# A nanobody against the regulatory protein RecX

Target, RecX from Reinekea (possibly a single domain): MSIWNSALNTLAKREYSQSELRTKLQTRFPEQLEEIEQVLERLVEQGLQSDQRFAEMWLNSQVEKGRGPIRISYEARNKGIASLIQGLLEQSEINWFEHARDCALRKFSSLPDQRAYARAYRYLSYRGFNGEMVRYAISAIETNSQQLDAD

Starting binder, a 122-residue nanobody: QVQLQESGGGSVQAGGSLKLSCAASGRISSRYNMGWFRQAPGQDREFVATILSSGREIYADSVKGRFTISRDNAKNTGYLQMNSLKPEDTAVYYCAAFVSVDNDFDPIEDYWGQGTQVTVSS

The predicted pose of the binder on its target:
């Protein structure tokens, strides 16, 4: 199988970043590094591979998973799209405070003690929200649980 | 768990046309990519065309300009219109669906049909 056809088989399944595709092709064709770069250039020129399209789709997926901007930016480096993601996040109209709140309310119904508070804080931080976003989201859990008890 | 069923294969003379169909059933999300692959005797399965859930179409160089992929999402059915057929197009044609688990880019679940024979005689 040619490098070109191997690349098309890979792209037939989903969009890939150029960095991801390079790694796959180098594994399959380990002594053909120059030829792989020529294939990658041809794929970009023909619009068959695009880091911009990949970054847009990948960002949407990360947001749907309830990820915050810190984790998204960190993981974008592993995909070779860090600068594109930085630009997309700067242009985004996503309300990250509301996003953190929505993620928190899906996971926690109440915070009955300090251990529950600490768990929620660690959970939201791990998902990539900053301290202000985390505190906003935790406050929403407390408000929501008080509202449910009153009703 | 997706089941795929191909139809529309057969024999045709060179220069002729065929239209393949691939009906998908079972639990399928709206976010799947659908493709066609083919395998001639003694050869590896090769990519023919894919239509991504975005609507983007990708074609192998050998079929570009002669084959057209499409899909009808309401029927969960994909199509491959094959024009200007050549003896080199003789193969078993398989449809495939590629589904991302939990909107994760990896792993991808691959589902395959049983294949339909296309024979192009000179």
């Amino acid at each position: 199988m040619s490098i070109w056809n191997s690349a098309l088989n890979t792209l037939a399944k989903r969009e890939y970043s150029q960095s991801e595709l390079r790694t796959k092709l180098q594994t399959r064709f380990p002594e053909q590094l120059e030829e792989i770069e020529q294939v990658l250039e041809r794929l970009v020129e023909q619009g068959l591979q695009s880091d911009q399209r990949f970054a847009e789709m990948w960002l949407n997926s990360q947001v749907e998973k309830g990820r915050g901007p810190i984790r998204i930016s960190y993981e974008a480096r592993n995909k070779g799209i860090a600068s594109l993601i930085q630009g997309l996040l700067e242009q985004s109209e996503i309300n990250w405070f509301e996003h953190a709140r929505d993620c928190a309310l899906r996971k926690f119904s109440s915070l009955p003690d300090q251990r529950a508070y600490a768990r929620a804080y660690r959970y939201l931080s791990y998902r990539g929200f900053n301290g202000e976003m985390v505190r906003y989201a935790i406050s929403a859990i407390e408000t929501n649980s008080q509202q449910l008890d009153a009703d | 768990q997706v089941q795929l069923q191909e139809s529309g294969g057969g024999s045709v003379q060179a220069g002729g046309s065929l239209k393949l169909s691939c009906a998908a059933s079972g639990r399928i999300s709206s976010r799947y990519n659908m493709g066609w692959f083919r395998q001639a005797p003694g050869q590896d399965r090769e990519f023919v065309a894919t239509i991504l859930s975005s609507g983007r179409e990708i074609y192998a160089d050998s079929v570009k300009g002669r084959f057209t992929i499409s899909r009808d999402n309401a029927k969960n059915t994909g199509y491959l219109q094959m024009n200007s057929l050549k003896p080199e197009d003789t193969a078993v044609y398989y449809c495939a669906a590629f589904v991302s688990v939990d909107n994760d880019f990896d792993p991808i679940e691959d589902y395959w049909g049983q294949g339909t024979q296309v024979t192009v005689s000179s």

## The site

On the target, a helical stretch including Leu8, Leu11, Ala12 and Lys13 runs into a loop bearing Arg14 and Glu15. The site extends to Gly47 and to helical residues from Arg53 to Lys65. The binder meets this surface with its three CDR loops and part of its framework.

Every structure here, and every gain, loss or tie, is estimated by computation rather than measured. Residues are numbered sequentially along each chain, without an antibody numbering scheme. Substitutions are always in the binder, and each candidate is built on and compared with the baseline, the best design so far.

## Across the CDR loops

What happens with Asn33Trp + Arg56Asn + Asp104Gln, one substitution in each CDR?

Prediction: The candidate falls far behind in silico, with no reliable binding pose. In the baseline, Asn33 hydrogen-bonds to the backbone of target Lys13, while Arg56 and Asp104 form salt bridges with target Glu15 and Lys65. Removing both charges while adding bulk at 33 may be too much, but the effects cannot be separated.

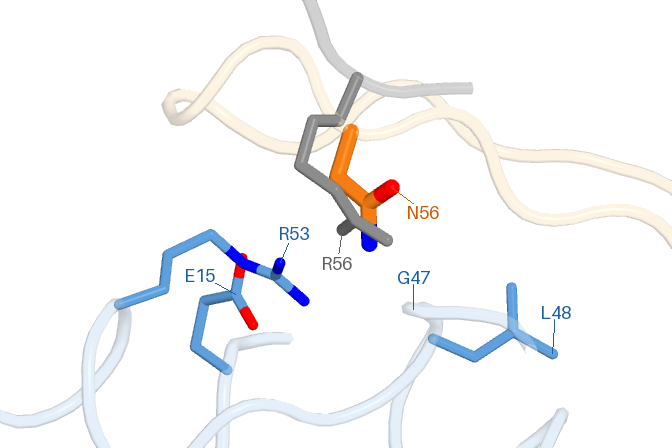
Arg56Asn is shown near target Glu15, Gly47, Leu48 and Arg53, with the old side chain gray, the new one orange and target residues blue. These views use one predicted model apiece and draw its polar contacts as dashes; only those that persist from model to model count as bonds in the text.

How does Phe98Tyr, in CDR3, fare alone?

Prediction: It is expected to reduce affinity. Phe98 packs against target Lys13, and tyrosine keeps that contact while also reaching Ala12. The contacts do not explain the loss.

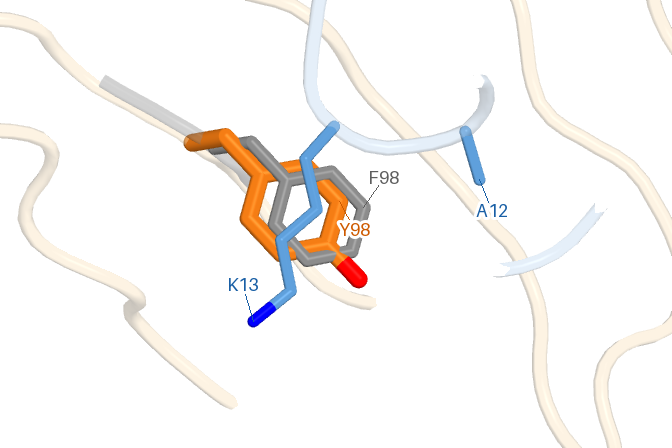
Phe98Tyr is shown beside target Ala12 and Lys13.

What follows from Arg56Phe + Asn103Asp + Asp106Glu?

Prediction: The set is predicted to be tolerated, with no clear change. Phe56 gives up arginine's polar contacts and rests against target Leu48 and Arg53. Asp103 exchanges hydrogen bonds with target Ser61 and Glu64 for contact with Lys65. Glu106 keeps the salt bridge to target Arg14 and adds a hydrogen bond to Tyr16. Gains and losses may cancel, and the baseline stays.

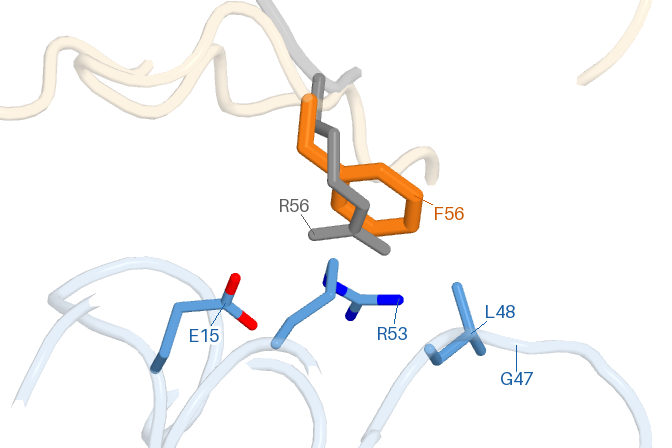
Arg56Phe is shown among target Glu15, Gly47, Leu48 and Arg53.

Where does Leu52Tyr + Phe98Tyr + Asp106Glu stand?

Prediction: It comes out ahead in the prediction and becomes the baseline. In CDR2, Leu52 only lies against target Glu15, whereas Tyr52 also covers Arg14 and hydrogen-bonds to the backbone of Leu11 and Arg14. Tyr98 again reaches target Ala12, and Glu106 adds packing to its salt bridge with target Arg14. A ring with a hydroxyl plausibly suits the loop facing position 52, although this candidate isolates none of the three.

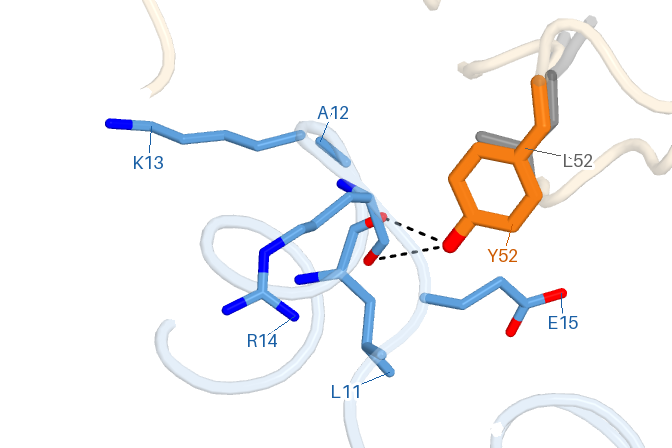
Leu52Tyr is shown against target Leu11, Ala12, Lys13, Arg14 and Glu15.

## CDR2 and position 98

What is the effect of Ile58Glu + Tyr98Arg + Asn103Val?

Prediction: It is predicted to be severely damaging, and no dependable complex emerges. Glutamate replaces a CDR2 residue that sits against hydrophobic target Leu48, and arginine brings positive charge toward target Lys13. Either could be costly. Asn103 bonds to target Ser61 through its backbone, which valine could in principle still do.

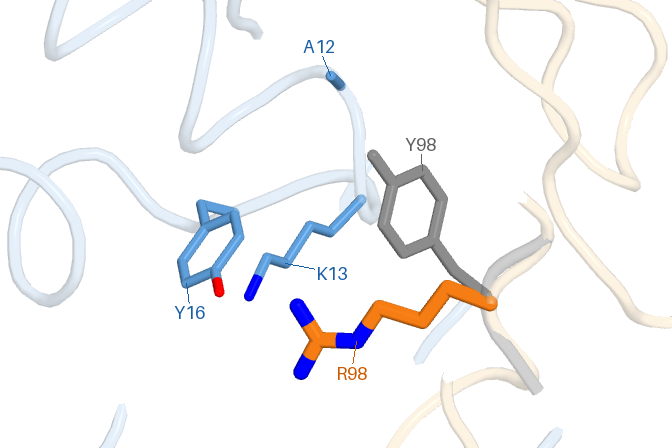
Tyr98Arg is laid onto the baseline's pose near target Ala12, Lys13 and Tyr16.

How does Asn33Ser + Tyr52Arg + Tyr98Phe compare?

Prediction: It underperforms in silico. Ser33 and Phe98 preserve the contacts at their positions. Arg52 keeps those of tyrosine and gains a salt bridge with target Glu15, but sits near the like charge of target Arg53. That repulsion might outweigh the bridge, though the other substitutions could also contribute.

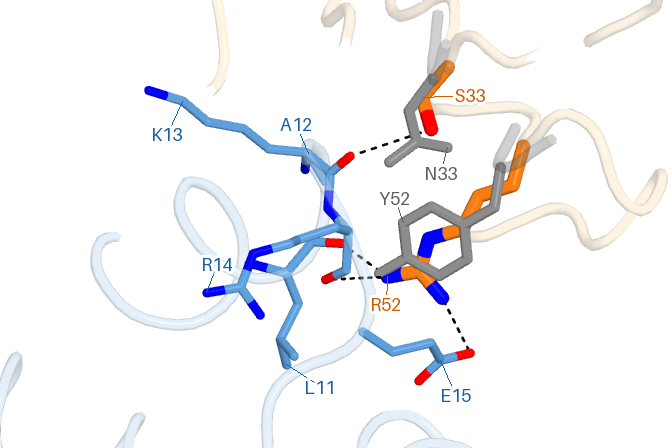
Tyr52Arg and Asn33Ser are shown along the target stretch from Leu11 to Glu15.

What does Arg56Phe do by itself?

Prediction: It is expected to enhance affinity and is carried into the baseline. Arg56 forms a salt bridge with target Glu15 and a hydrogen bond to the backbone of Gly47, but lies against the positive Arg53. Phenylalanine keeps only the packing on target Arg53, so relief of repulsion is a likely benefit. Elsewhere, binder Asp61 loses its salt bridge with target Arg42, and binder Glu106 is no longer close to the like-charged target Glu20. The earlier tie involving Phe56 had a different baseline and two accompanying substitutions.

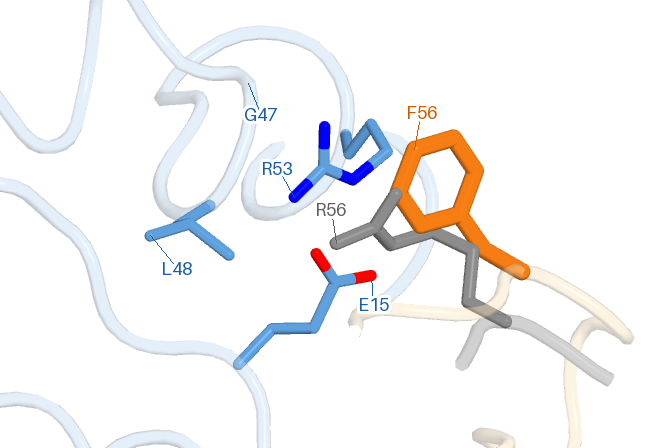
The single substitution Arg56Phe is shown with target Glu15, Gly47, Leu48 and Arg53.

What is the result of Tyr98Gln?

Prediction: The candidate comes out far behind in the prediction. Glutamine still meets target Lys13 but loses Ala12. A flexible amide is probably a poor replacement for a flat ring against the hydrocarbon part of a lysine.

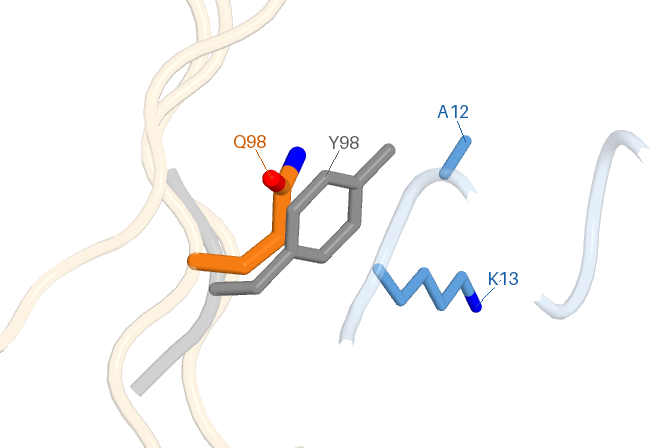
Tyr98Gln is shown next to target Ala12 and Lys13.

How does Phe56Trp + Tyr59Met + Tyr98Leu perform?

Prediction: The combination is predicted to be damaging. Trp56 adds a hydrogen bond to the backbone of target Gly47, position 59 only grazes target Leu48 either way, and Leu98 loses target Ala12. The pose also moves. Binder Val101 and Asp102 pick up target Met57 and Arg14, respectively, but binder Phe105 stops packing against target Arg14, Met57 and Trp58. Unseating that ring may cost more than the new contacts return.

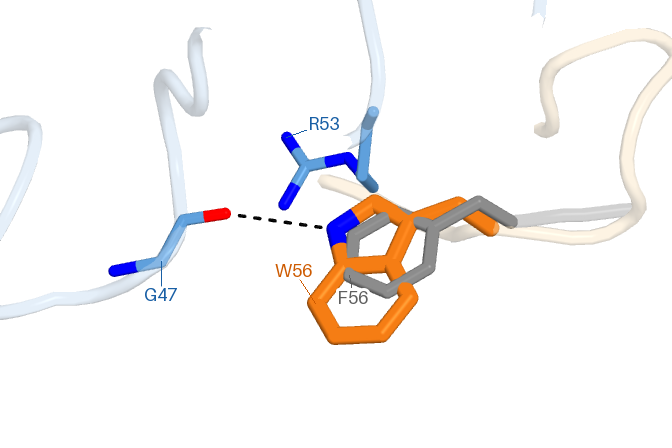
Phe56Trp is shown beside target Gly47 and Arg53.

## CDR1 and CDR3

What comes of the charge reversal Arg31Glu in CDR1?

Prediction: It is predicted to be tolerated, level with the baseline, which is retained. The salt bridge from Arg31 to target Glu64 disappears, and glutamate finds no lasting partner. The bridge apparently contributes little.

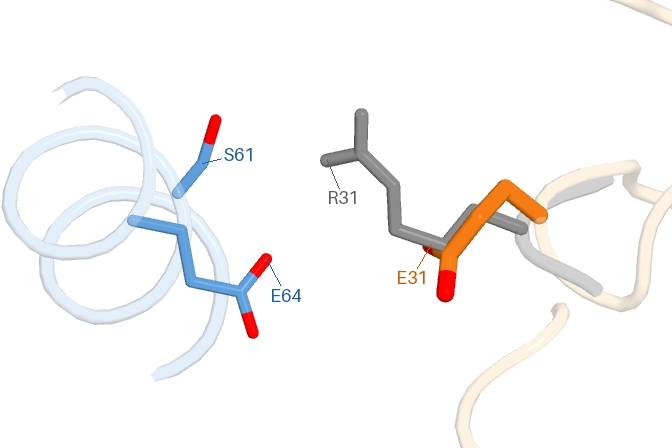
Arg31Glu is shown near target Ser61 and Glu64.

How does Tyr98His fare?

Prediction: Expected affinity is essentially unchanged, and Tyr98 stays. Like glutamine, histidine touches target Lys13 and loses Ala12, so that lost contact alone cannot account for glutamine's large penalty. The aromatic ring shared by histidine and tyrosine may be what matters.

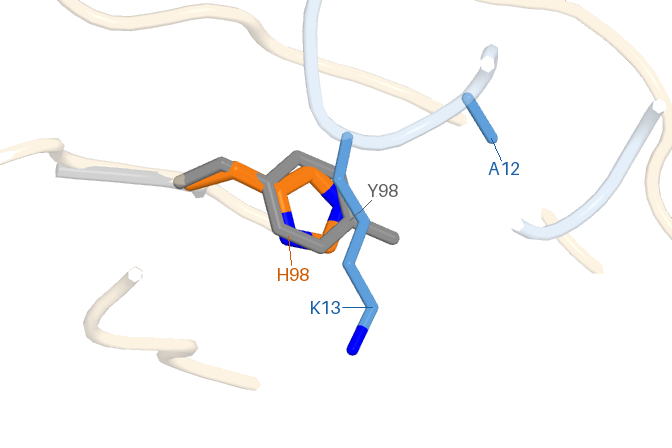
Tyr98His is shown with target Ala12 and Lys13.

## Around the target's Leu11 to Glu15 stretch

What does Tyr52Asp do?

Prediction: It is expected to reduce affinity sharply, and the binder cannot be placed with confidence. Tyr52 covers target Arg14 and Glu15 and hydrogen-bonds to the backbone of Leu11. Aspartate is probably too short to do the same, and it brings negative charge toward target Glu15.

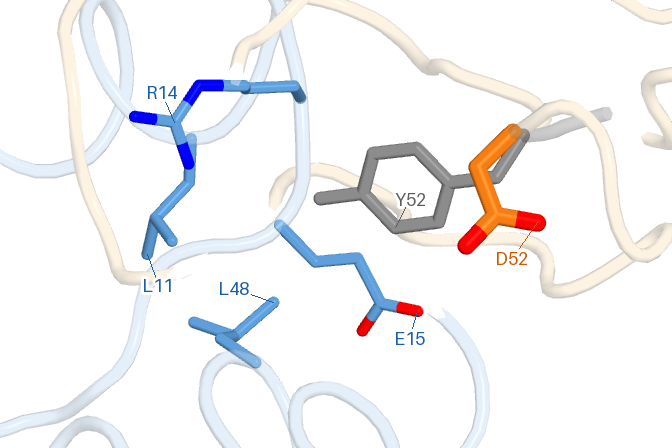
Tyr52Asp is laid onto the baseline's pose near target Leu11, Arg14, Glu15 and Leu48.

Where does Tyr52His + Tyr98Trp + Asn103Ser land?

Prediction: It comes out behind in the prediction. His52 and Trp98 add hydrogen bonds to the backbone of target Ala12 and Lys13, respectively, while Ser103 loses its hold on target Ser61 and Lys65. The binder shifts, gaining contacts with target Trp4, Leu8 and Leu48. However, its framework residues Phe37 and Phe47 leave target Ala12 and Leu8, and its Asp104 loses the bridge to target Lys65. The extra hydrogen bonds seem not to compensate.

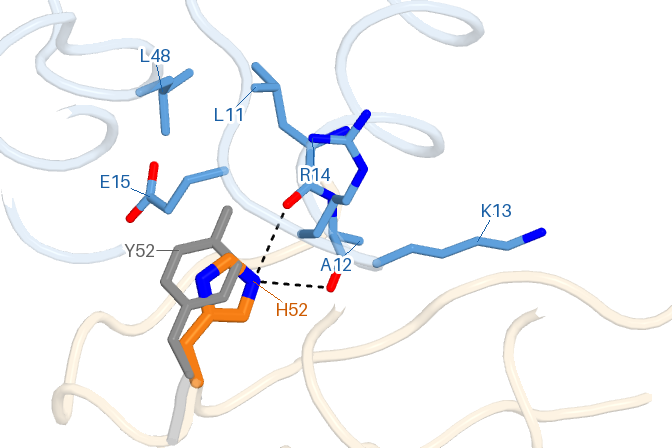
Tyr52His is shown with target Leu11 through Glu15 and Leu48.

What about Tyr52Asp + Ile58Leu + Tyr59Gly, all in CDR2?

Prediction: This candidate underperforms badly in silico and yields no trustworthy pose. Leucine reshapes a side chain that fits against target Leu11 and Leu48, and glycine removes one that hardly contacts the target. Since Tyr52Asp alone has a similar effect, little can be learned about the other two.

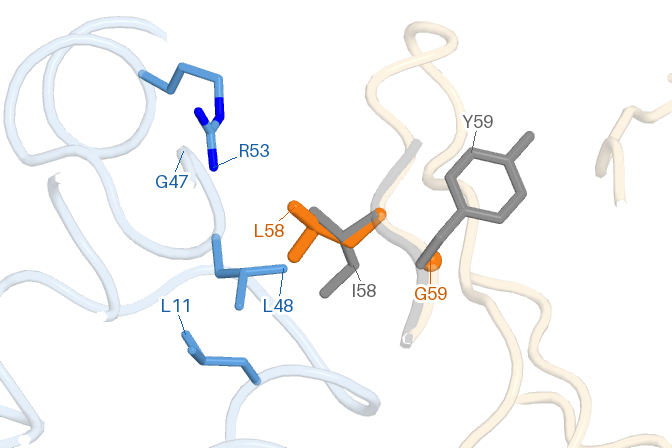
Ile58Leu and Tyr59Gly are laid onto the baseline's pose near target Leu11, Gly47, Leu48 and Arg53.

What is the effect of Thr50Glu in CDR2?

Prediction: It is predicted to be highly damaging, leaving the binding arrangement uncertain. Thr50 sits against target Ala12 and hydrogen-bonds to its backbone. A longer, charged side chain probably fits this close contact poorly.

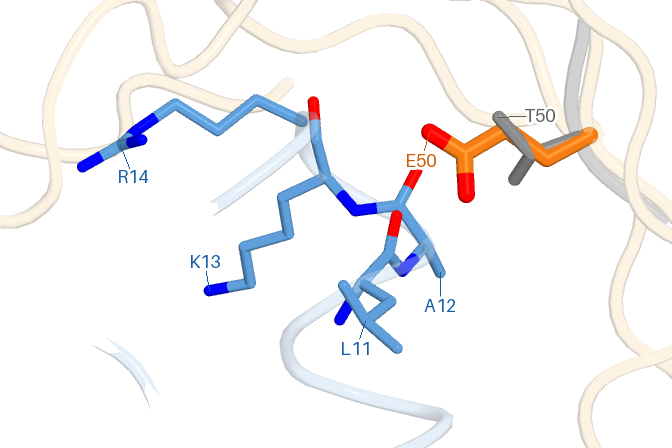
Thr50Glu is laid onto the baseline's pose beside target Leu11, Ala12, Lys13 and Arg14.

How does Thr50Asn + Tyr98Asn + Ile108Leu compare?

Prediction: A large drop in affinity is expected. Asn50 keeps threonine's contacts, and Leu108 in CDR3 touches target Lys13 as well as Arg14. Asn98 loses target Ala12, while binder Ile58 and Phe105 lose target Leu11 and Ser61, respectively. Replacing the ring at 98 with an amide echoes Tyr98Gln and is a plausible cause, though it is not isolated here.

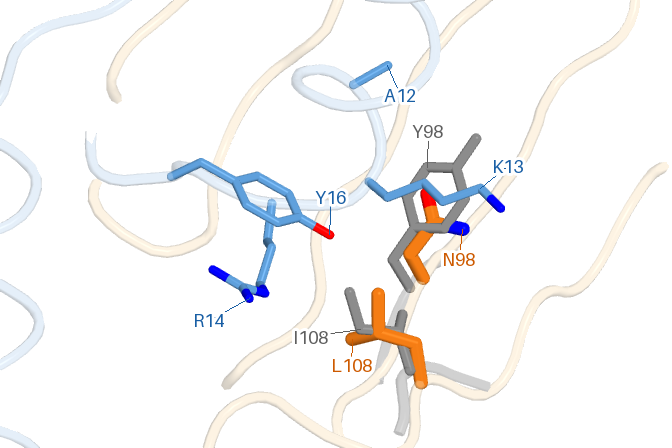
Ile108Leu and Tyr98Asn are shown near target Ala12, Lys13, Arg14 and Tyr16.

What happens with Asn103Tyr in CDR3?

Prediction: It ties with the baseline in silico and is not adopted. Asn103 lies against target Lys65 and uses its backbone to hydrogen-bond with Ser61 and Lys65. Tyrosine instead rests on target Arg14 and Met57, apparently an even trade.

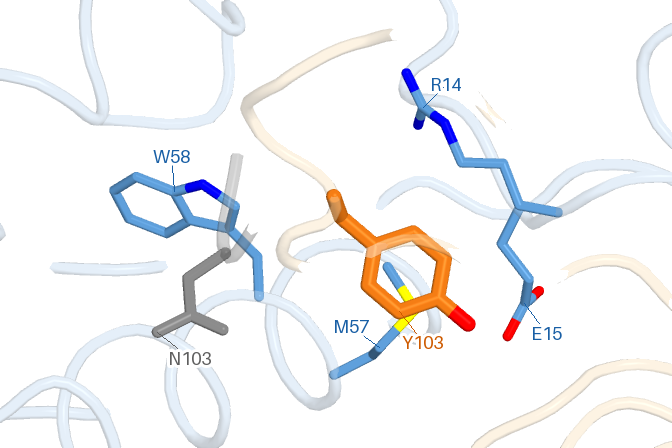
Asn103Tyr is shown near target Arg14, Glu15, Met57 and Trp58, with the baseline binder laid onto the new pose.

What follows from Tyr52Gly?

Prediction: The candidate trails far behind in the prediction, without a credible docked structure. Glycine has no side chain to cover target Arg14 and Glu15 or to reach the backbone of Leu11, and it may loosen CDR2. As it adds no charge, missing bulk could also explain much of the aspartate result.

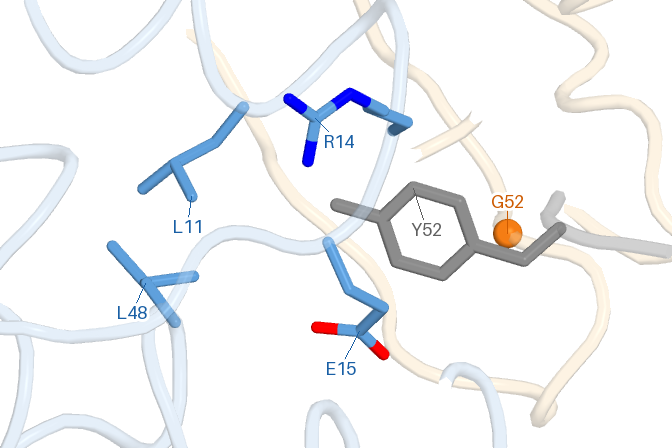
Tyr52Gly is laid onto the baseline's pose near target Leu11, Arg14, Glu15 and Leu48.

## The resulting complex

The best design carries Leu52Tyr + Arg56Phe + Phe98Tyr + Asp106Glu. It comes out far ahead of the starting nanobody in the prediction, and its interface is modelled with confidence.

Its sequence: QVQLQESGGGSVQAGGSLKLSCAASGRISSRYNMGWFRQAPGQDREFVATIYSSGFEIYADSVKGRFTISRDNAKNTGYLQMNSLKPEDTAVYYCAAYVSVDNDFEPIEDYWGQGTQVTVSS

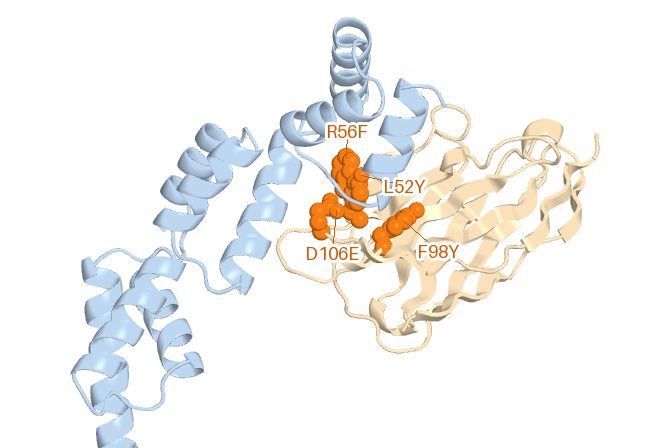
The whole complex is shown with the target pale blue, the binder pale orange and the side chains that differ from the start as orange spheres.

## What the target wants

The predictions favor a binder that closely covers target Leu11 through Glu15. Position 52 appears to need a substantial side chain, with tyrosine supplying both packing and a hydrogen bond to the target backbone. At 50, compact, neutral threonine suits target Ala12. At 98, a moderate-sized ring is favored against target Lys13: histidine matches tyrosine, and phenylalanine beats tyrosine in the starting design. At 56, phenylalanine is preferred to arginine beside target Arg53.

The modelled interface also rests on contacts that no single substitution tests. Binder Phe37, Phe47 and Ile58 provide hydrophobic cover for target Leu8, Leu11, Ala12 and Leu48, and binder Phe105 nestles among target Arg14, Met57, Trp58 and Ser61. The binder's acidic residues meet the target's basic ones: Asp104 with Lys65 and Arg67, Glu106 with Arg14, and Asp110 with Lys13. Binder positions 31 and 103 appear more permissive.

The predictions argue against glycine or aspartate at 52, glutamate at 50, an amide at 98 and positive charge near target Arg53. They also suggest avoiding combinations that gain a hydrogen bond while pulling the binder's aromatic side chains off the target.